Fitting a nanobody to a CopG family transcriptional regulator

This site, on a CopG family transcriptional regulator from Myxococcia, poses a mixed chemical problem. A strand edge with polar backbone groups lies near a largely nonpolar helix face and a stretch of acidic residues. A binder has to make up for the water it displaces from each. Here the binder is a nanobody of 113 residues. Every structure and outcome below is a computed prediction, plausible but unchecked by experiment.

Target sequence: MPKHQRKLRIYISADALALLKHLDYPCSEEVLASAKRVEGLEDEGMDYELSGTRDDFESLAGWVAGDANHADRRQKRKLALLLALSDALEAVL

Starting nanobody: QVQLQESGGGLVQPGGSLRLSCAASGTGANMDYTGWYRQAPGKERELVASILSDVMLIYAESVEGRFTISRDNVKNTLYLQMNSLKPEDTAMYYCRDYKSKSWGQGTQVTVSS

Here is the predicted structure of the unmutated complex.
Amino acid sequence: MPKHQRKLRIYISADALALLKHLDYPCSEEVLASAKRVEGLEDEGMDYELSGTRDDFESLAGWVAGDANHADRRQKRKLALLLALSDALEAVL
Amino acid sequence: QVQLQESGGGLVQPGGSLRLSCAASGTGANMDYTGWYRQAPGKERELVASILSDVMLIYAESVEGRFTISRDNVKNTLYLQMNSLKPEDTAMYYCRDYKSKSWGQGTQVTVSS
Repeated sequence: MPKHQRKLRIYISADALALLKHLDYPCSEEVLASAKRVEGLEDEGMDYELSGTRDDFESLAGWVAGDANHADRRQKRKLALLLALSDALEAVL
Repeated sequence: QVQLQESGGGLVQPGGSLRLSCAASGTGANMDYTGWYRQAPGKERELVASILSDVMLIYAESVEGRFTISRDNVKNTLYLQMNSLKPEDTAMYYCRDYKSKSWGQGTQVTVSS
């Protein structure tokens, strides 16, 4: 299977999912629609599962990084979460 | 410079379980951004699972529901609990520290009847 077609399951917090839904990036509709609540990961801080291909998450990573680079620095909570999402996606992808 | 040492690999029958460990040492070592990869003979190294601070966990779909990544930040140790092992899981398993871009030397997992 080509690397970009490999399927991934990604677990994120409720706050992270809410931010991604609010931003509603192009090509994110199917990934966000895949969201399912999960239990048993509270110690890790994870509330939702997203599914998609590596290519889907690479596209998401690009949009998140762009917003993190141009975010209003006065919106400190939003900026912190964008930076954390960008750092996480870039580390693994 | 972070140094990583994997352990816990071995030979196991299909359906069996193993728990891999990765101990991190060196200045600034922690388990905040870490993951497991594997490489079978003749194949490219592939992501198995990552734990990324309190922000994100990632699993390859092929291991979802069977493998669990976890960490102990007091011991600076990353774990991979592998259950319901299949011959397709046979590979050298590596841990990675994403911030230093360091790799361990690997631990062999062989699943064979």

Numbering is sequential along each chain and follows no antibody scheme. Replacements are always in the binder, and each trial makes them on the running best, initially the starting nanobody.

Q: Binder Y59 pairs its backbone with target R9 and rests on Y11, while binder Y98 covers target A91 and V92. True or false: Y59→R with Y98→I would outperform the running best?

A: True, it is predicted to bind better, and both replacements carry forward. R59 only grazes target Y11 and L41, and I98 has no lasting contact. Binder V55 gains a backbone hydrogen bond to target S13, but other contacts vanish, so the gain has no clear explanation.

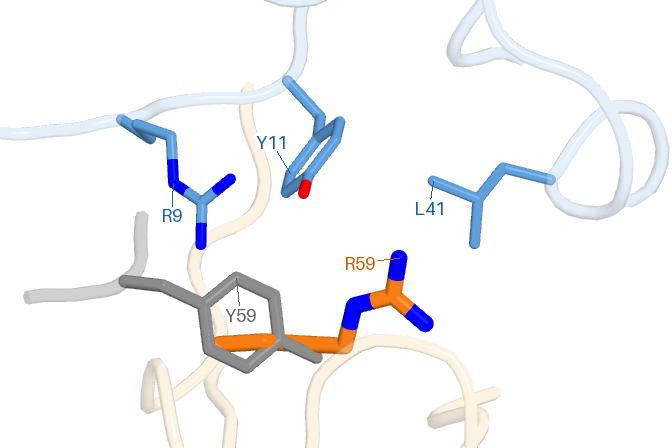
Y59→R near target R9, Y11 and L41, with the old side chain gray, the new one orange and target residues blue. These views use one predicted model apiece and draw its polar contacts as dashes; the text counts only contacts that most of the models share.

Q: Binder D54 brushes target S13, G45 and M46, and binder I58 lies against target V92. With D54→I and I58→V, does the nanobody hold on as well as before?

A: No, it is predicted to hold on far less well, and the running best stands. The variant cannot be placed reliably. A nonpolar side chain may be ill suited to the rim of the interface, though this pair alone cannot assign blame.

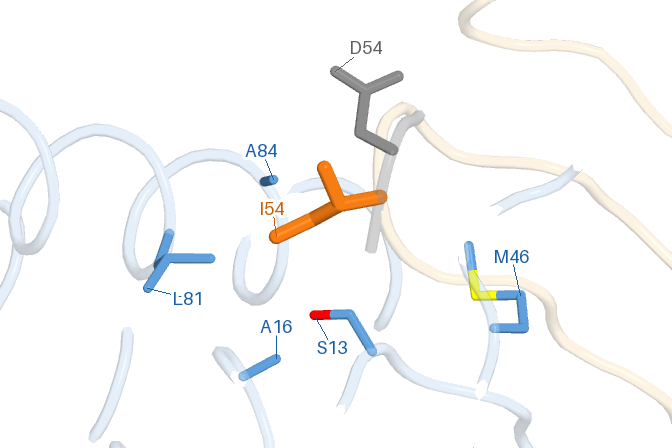
D54→I near target S13, M46 and A84.

Q: Binder Y33 touches target D87. Binder L57 pairs its backbone with target Y11 and nestles among Y11, E44 and M46. Gain, loss or no change from Y33→N with L57→Y?

A: A large predicted loss, so neither is kept. No dependable complex emerges. Tyrosine may be too bulky for the leucine's niche, or asparagine too small to replace a ring.

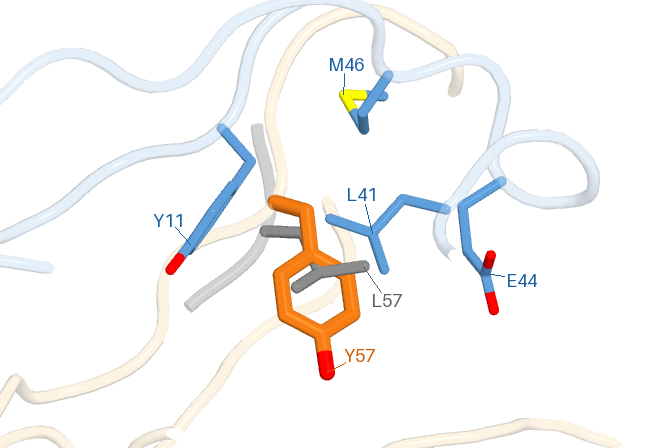
L57→Y among target Y11, L41, E44 and M46.

Q: Binder D54 still skims target S13, G45 and M46, and binder I58 meets target V92. What would you expect D54→N with I58→V to do to binding, if anything?

A: Probably strengthen it, according to the prediction, and this becomes the running best. N54 keeps the same light contacts, V58 settles on target I10, and binder Y33 reaches target A88. Only position 54 distinguishes this from the earlier I58→V variant, so asparagine is strongly favored over isoleucine there, perhaps because the spot stays partly in water.

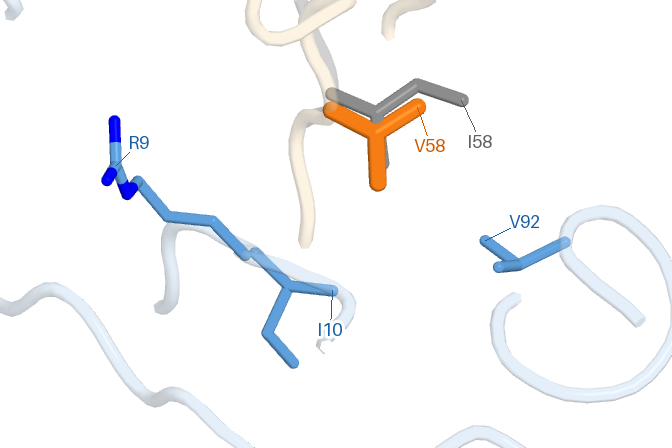
I58→V near target R9, I10 and V92.

Q: Binder Y33 lies on target D87 and A88. Binder V55 bonds to the backbone of target S13 and touches A16, A84 and L85. Does Y33→M with V55→I impair binding?

A: No, predicted binding is about the same, and the running best stays. M33 keeps target D87, while I55 keeps the backbone bond and target A84 and L85. Isoleucine, branched and nonpolar like valine, plausibly does much the same job.

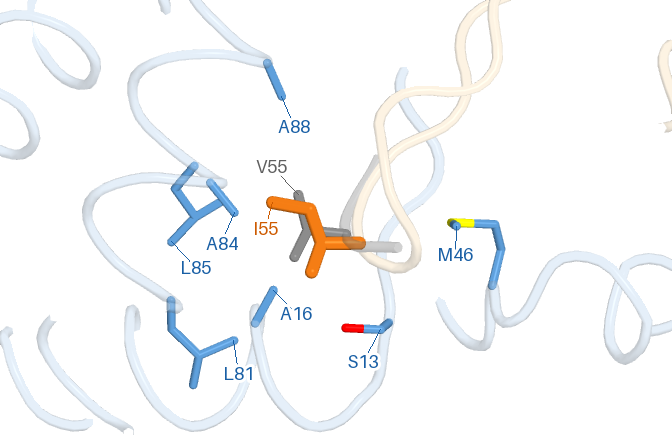
V55→I near target S13, A16, A84 and L85.

Q: Binder I51 grazes target E44, and binder L52 sits on target A88. Which tag fits I51→V with L52→D: better, worse or tie?

A: Worse, by a wide predicted margin, and both are dropped. The variant has no trustworthy placement. Aspartate against a nonpolar helix face would probably shed water without finding a charged partner, though I51→V may contribute.

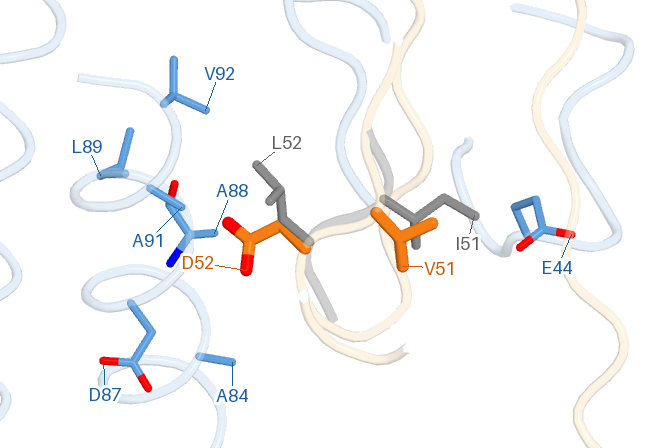
L52→D and I51→V laid onto the earlier design's pose, near target E44, D87, A88 and V92.

Q: Binder L52 rests on target A88, and binder L57 on target Y11, E44 and M46. True or false: L52→G with L57→N would outperform the running best?

A: False, it is predicted to underperform badly and is discarded. No clear binding arrangement appears. Removing both leucines likely strips nonpolar surface from the helix side and the strand side at once.

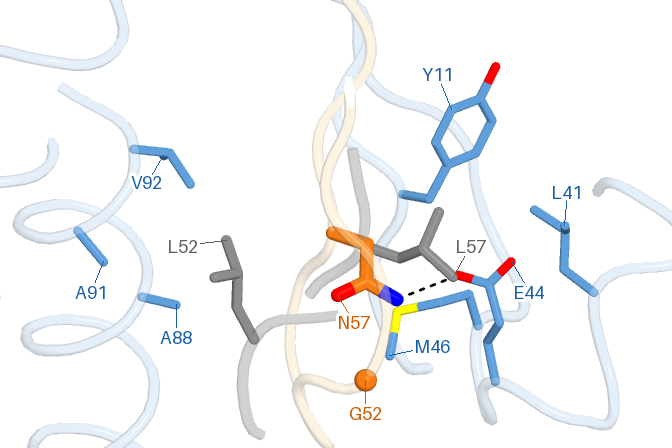
L57→N and L52→G near target Y11, M46, A88 and V92.

Q: Binder V55 contacts target A16, A84 and L85, and binder L57 contacts target Y11, E44 and M46. After V55→L and L57→S, does the nanobody hold on as well as before?

A: No, its modelled hold is much weaker, and neither carries forward. L55 preserves the valine's contacts. S57 keeps the backbone bond to target Y11 but loses the packing, and binder R71 loses its salt bridge to target E44. This suggests that backbone pairing at 57 needs support from the side chain.

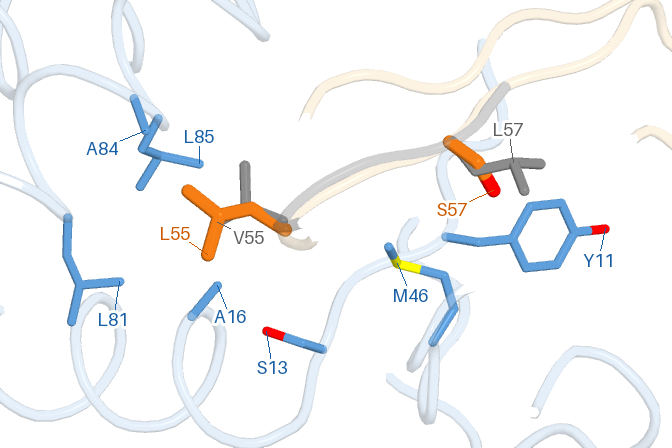
V55→L and L57→S near target Y11, S13, M46 and L85.

Q: Binder L52 meets target A88, while binder L57 fits among target Y11, E44 and M46. Gain, loss or no change from L52→I with L57→R?

A: A steep computed loss, leaving the running best in place. The new contacts are too uncertain to read. Despite the nearby acidic target E44, arginine may fit poorly between an aromatic ring and a methionine, and altered branching at 52 could also matter.

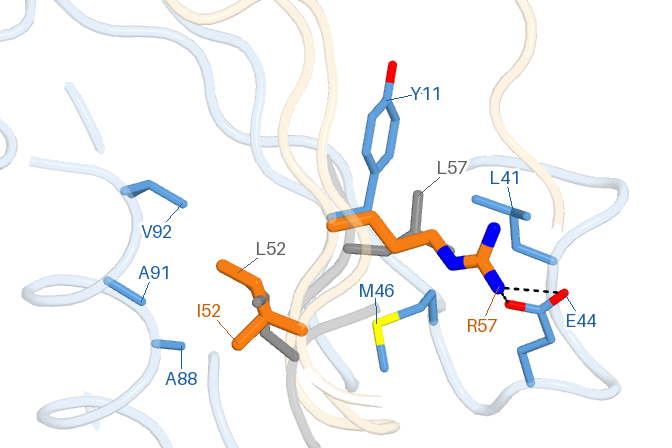
L57→R and L52→I near target Y11, E44, M46 and A88.

Q: Binder V55 bonds to target S13 and touches A16, A84 and L85, while binder R59 skims target Y11 and L41. What would you expect from V55→M with R59→Q?

A: Probably much weaker binding, by the prediction, so the pair is set aside. M55 reaches target A88 but loses S13 and A16, and Q59 pairs with the backbone of target R9. Binder E64 loses its hydrogen bond to target Y11. The longer methionine may shift the fit, but these mixed changes do not explain so large a drop.

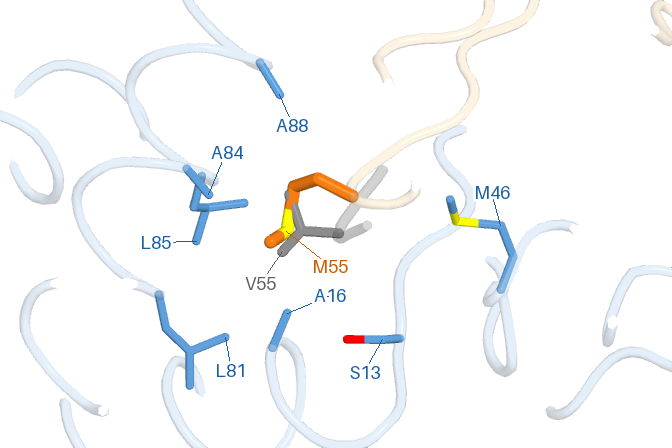
V55→M near target S13, A84, L85 and A88.

Q: Binder S53 lightly touches target M46 and A84, and binder V55 pairs its backbone with target S13 beside A16, A84 and L85. Does S53→Q with V55→P impair binding?

A: Yes, predicted binding is severely impaired, and neither is retained. No convincing complex forms. Proline lacks a backbone NH and restricts the chain, so it may distort this CDR2 loop, while glutamine may crowd it.

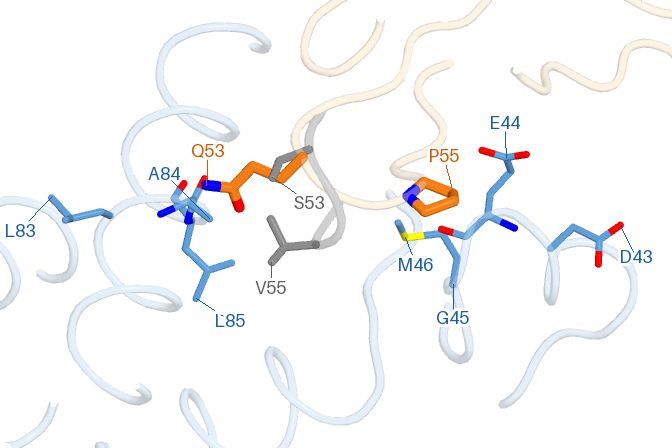
V55→P and S53→Q laid onto the earlier design's pose, near target M46, A84 and L85.

Q: Binder S53 brushes target M46 and A84, and binder L57 leans on target Y11, E44 and M46. How would you tag S53→P with L57→Y: better, worse or tie?

A: Far worse in the prediction, with no settled placement, so the running best is unchanged. Tyrosine at 57 now accompanies a large loss alongside different partners, which suggests crowding, although proline could do its own harm.

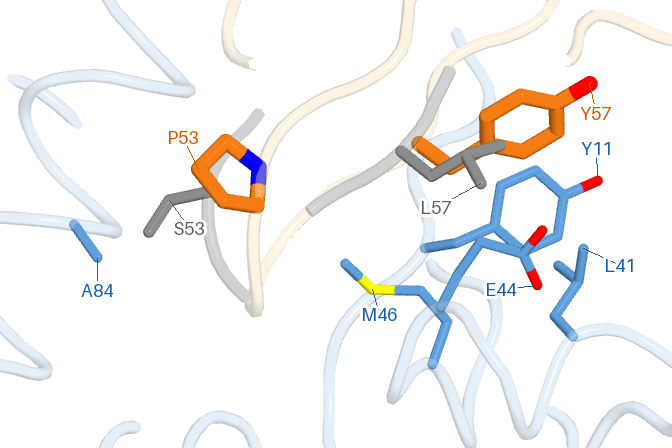
L57→Y and S53→P near target Y11, E44, M46 and A84.

Q: Binder R59 makes glancing contact with target Y11 and L41, as binder I98 does with target A91. True or false: R59→Y with I98→Y would outperform the running best?

A: True, it is predicted to bind better, and both tyrosines carry forward. Y59 pairs with the backbone of target R9 and rests on Y11. Binder Y98 covers target A91 and V92, and binder E46 gains a salt bridge to target R6. Broader packing may help, yet removing these same tyrosines is also a gain in the first trial. The binder now differs at 54 and 58, so context may matter, but the contacts do not resolve the puzzle.

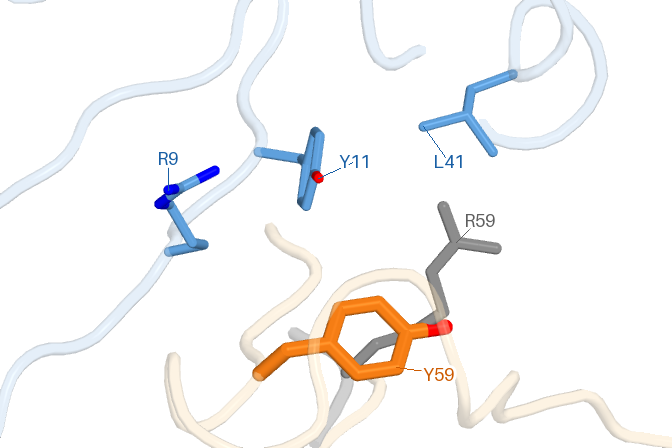
R59→Y near target R9, Y11 and L41.

Q: Binder S50 just reaches target V92, and binder N54 grazes target E44 and M46. With S50→A and N54→K, does the nanobody hold on as well as before?

A: Yes, and it is predicted to hold on even better, making this the running best. A50 still only brushes target V92, while K54 donates a hydrogen bond to the backbone of target D43. A long, positive side chain plausibly suits this acidic stretch, though the alanine may share the credit.

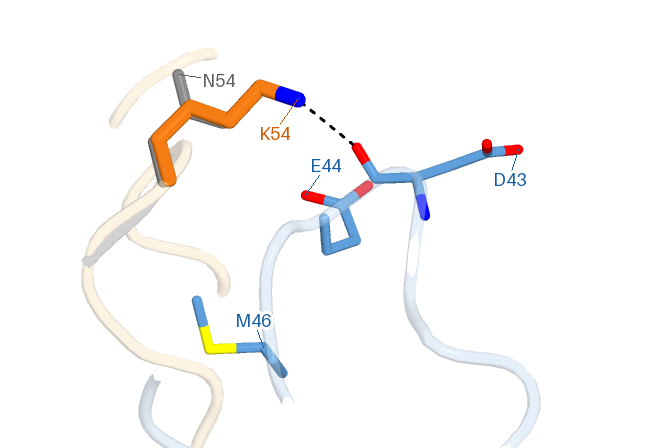
N54→K near target D43, E44 and M46.

Q: Binder L57 and Y59 pair with the backbones of target Y11 and R9, respectively. Both lie against target Y11, and the leucine also meets L41, E44 and M46. Gain, loss or no change from L57→S with Y59→L?

A: A heavy predicted loss, and both are rejected. The variant finds no reliable position. Smaller side chains probably remove the packing around target Y11 that supports the paired strands.

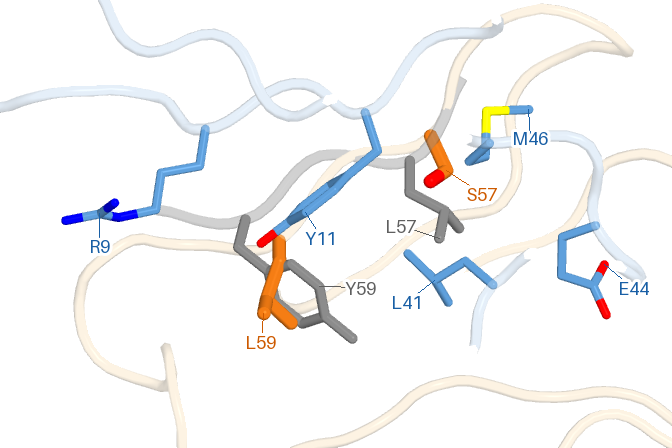
L57→S and Y59→L near target R9, Y11, L41 and M46.

Q: Binder L52 covers target A88 and V92, and binder Y98 covers target A91 and V92. What would you expect L52→T with Y98→W to do to binding?

A: Probably weaken it greatly, the prediction says, so neither is adopted. The complex is too uncertain to show contacts. Threonine may offer the helix too little nonpolar surface, and tryptophan may be too large.

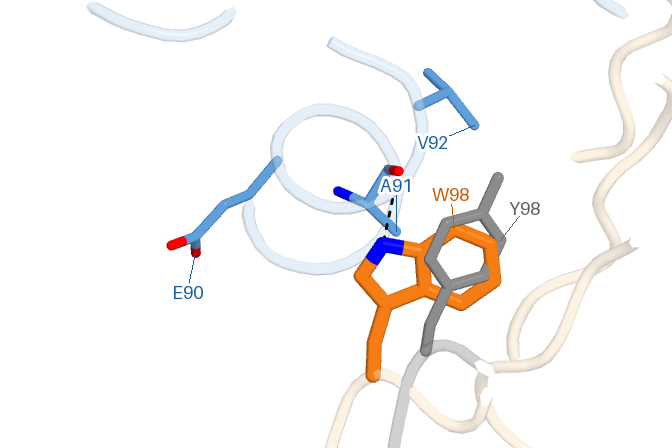
Y98→W near target E90, A91 and V92.

The overall best is the design from the S50→A and N54→K trial, predicted to bind far better than the start. Its net replacements are S50→A, D54→K and I58→V.

Final sequence: QVQLQESGGGLVQPGGSLRLSCAASGTGANMDYTGWYRQAPGKERELVAAILSKVMLVYAESVEGRFTISRDNVKNTLYLQMNSLKPEDTAMYYCRDYKSKSWGQGTQVTVSS

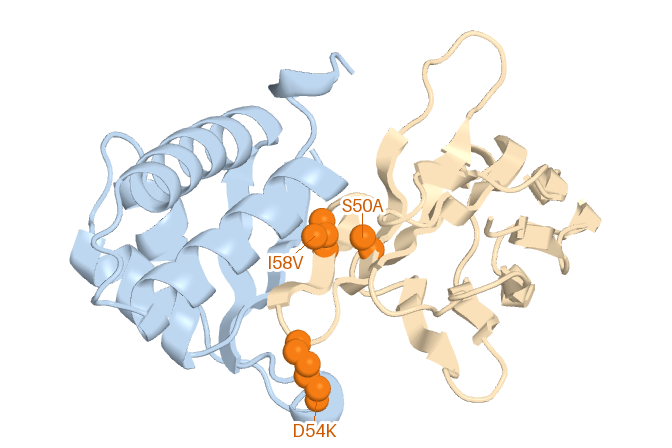
The whole final complex, with the target pale blue, the binder pale orange and side chains that differ from the start as orange spheres.

The predictions favor a binder that pairs with the target's strand edge and covers the neighboring helix with nonpolar side chains. Binder L57, Y59 and E61 make backbone bonds to target Y11, R9 and K7. Binder L52, V55 and Y98 cover the helix from target A84 to V92, while binder M56 and V58 span helix and strand. Around this core, binder E46, E61 and R71 form salt bridges with target R6, R9 and E44, though no trial replaces them.

The favored side chains are leucine at binder 52 and 57, valine or isoleucine at 55 and 58, a small one at 50, and a polar or positive one at 54. Tyrosines at 59 and 98 suit the final design, though their advantage is inconsistent. The predictions argue against isoleucine at 54, proline at 53 or 55, and smaller, polar, charged or bulkier substitutes for the leucines. Every variant that changes either leucine fares far worse, but each also carries a second replacement, so their individual importance remains an inference.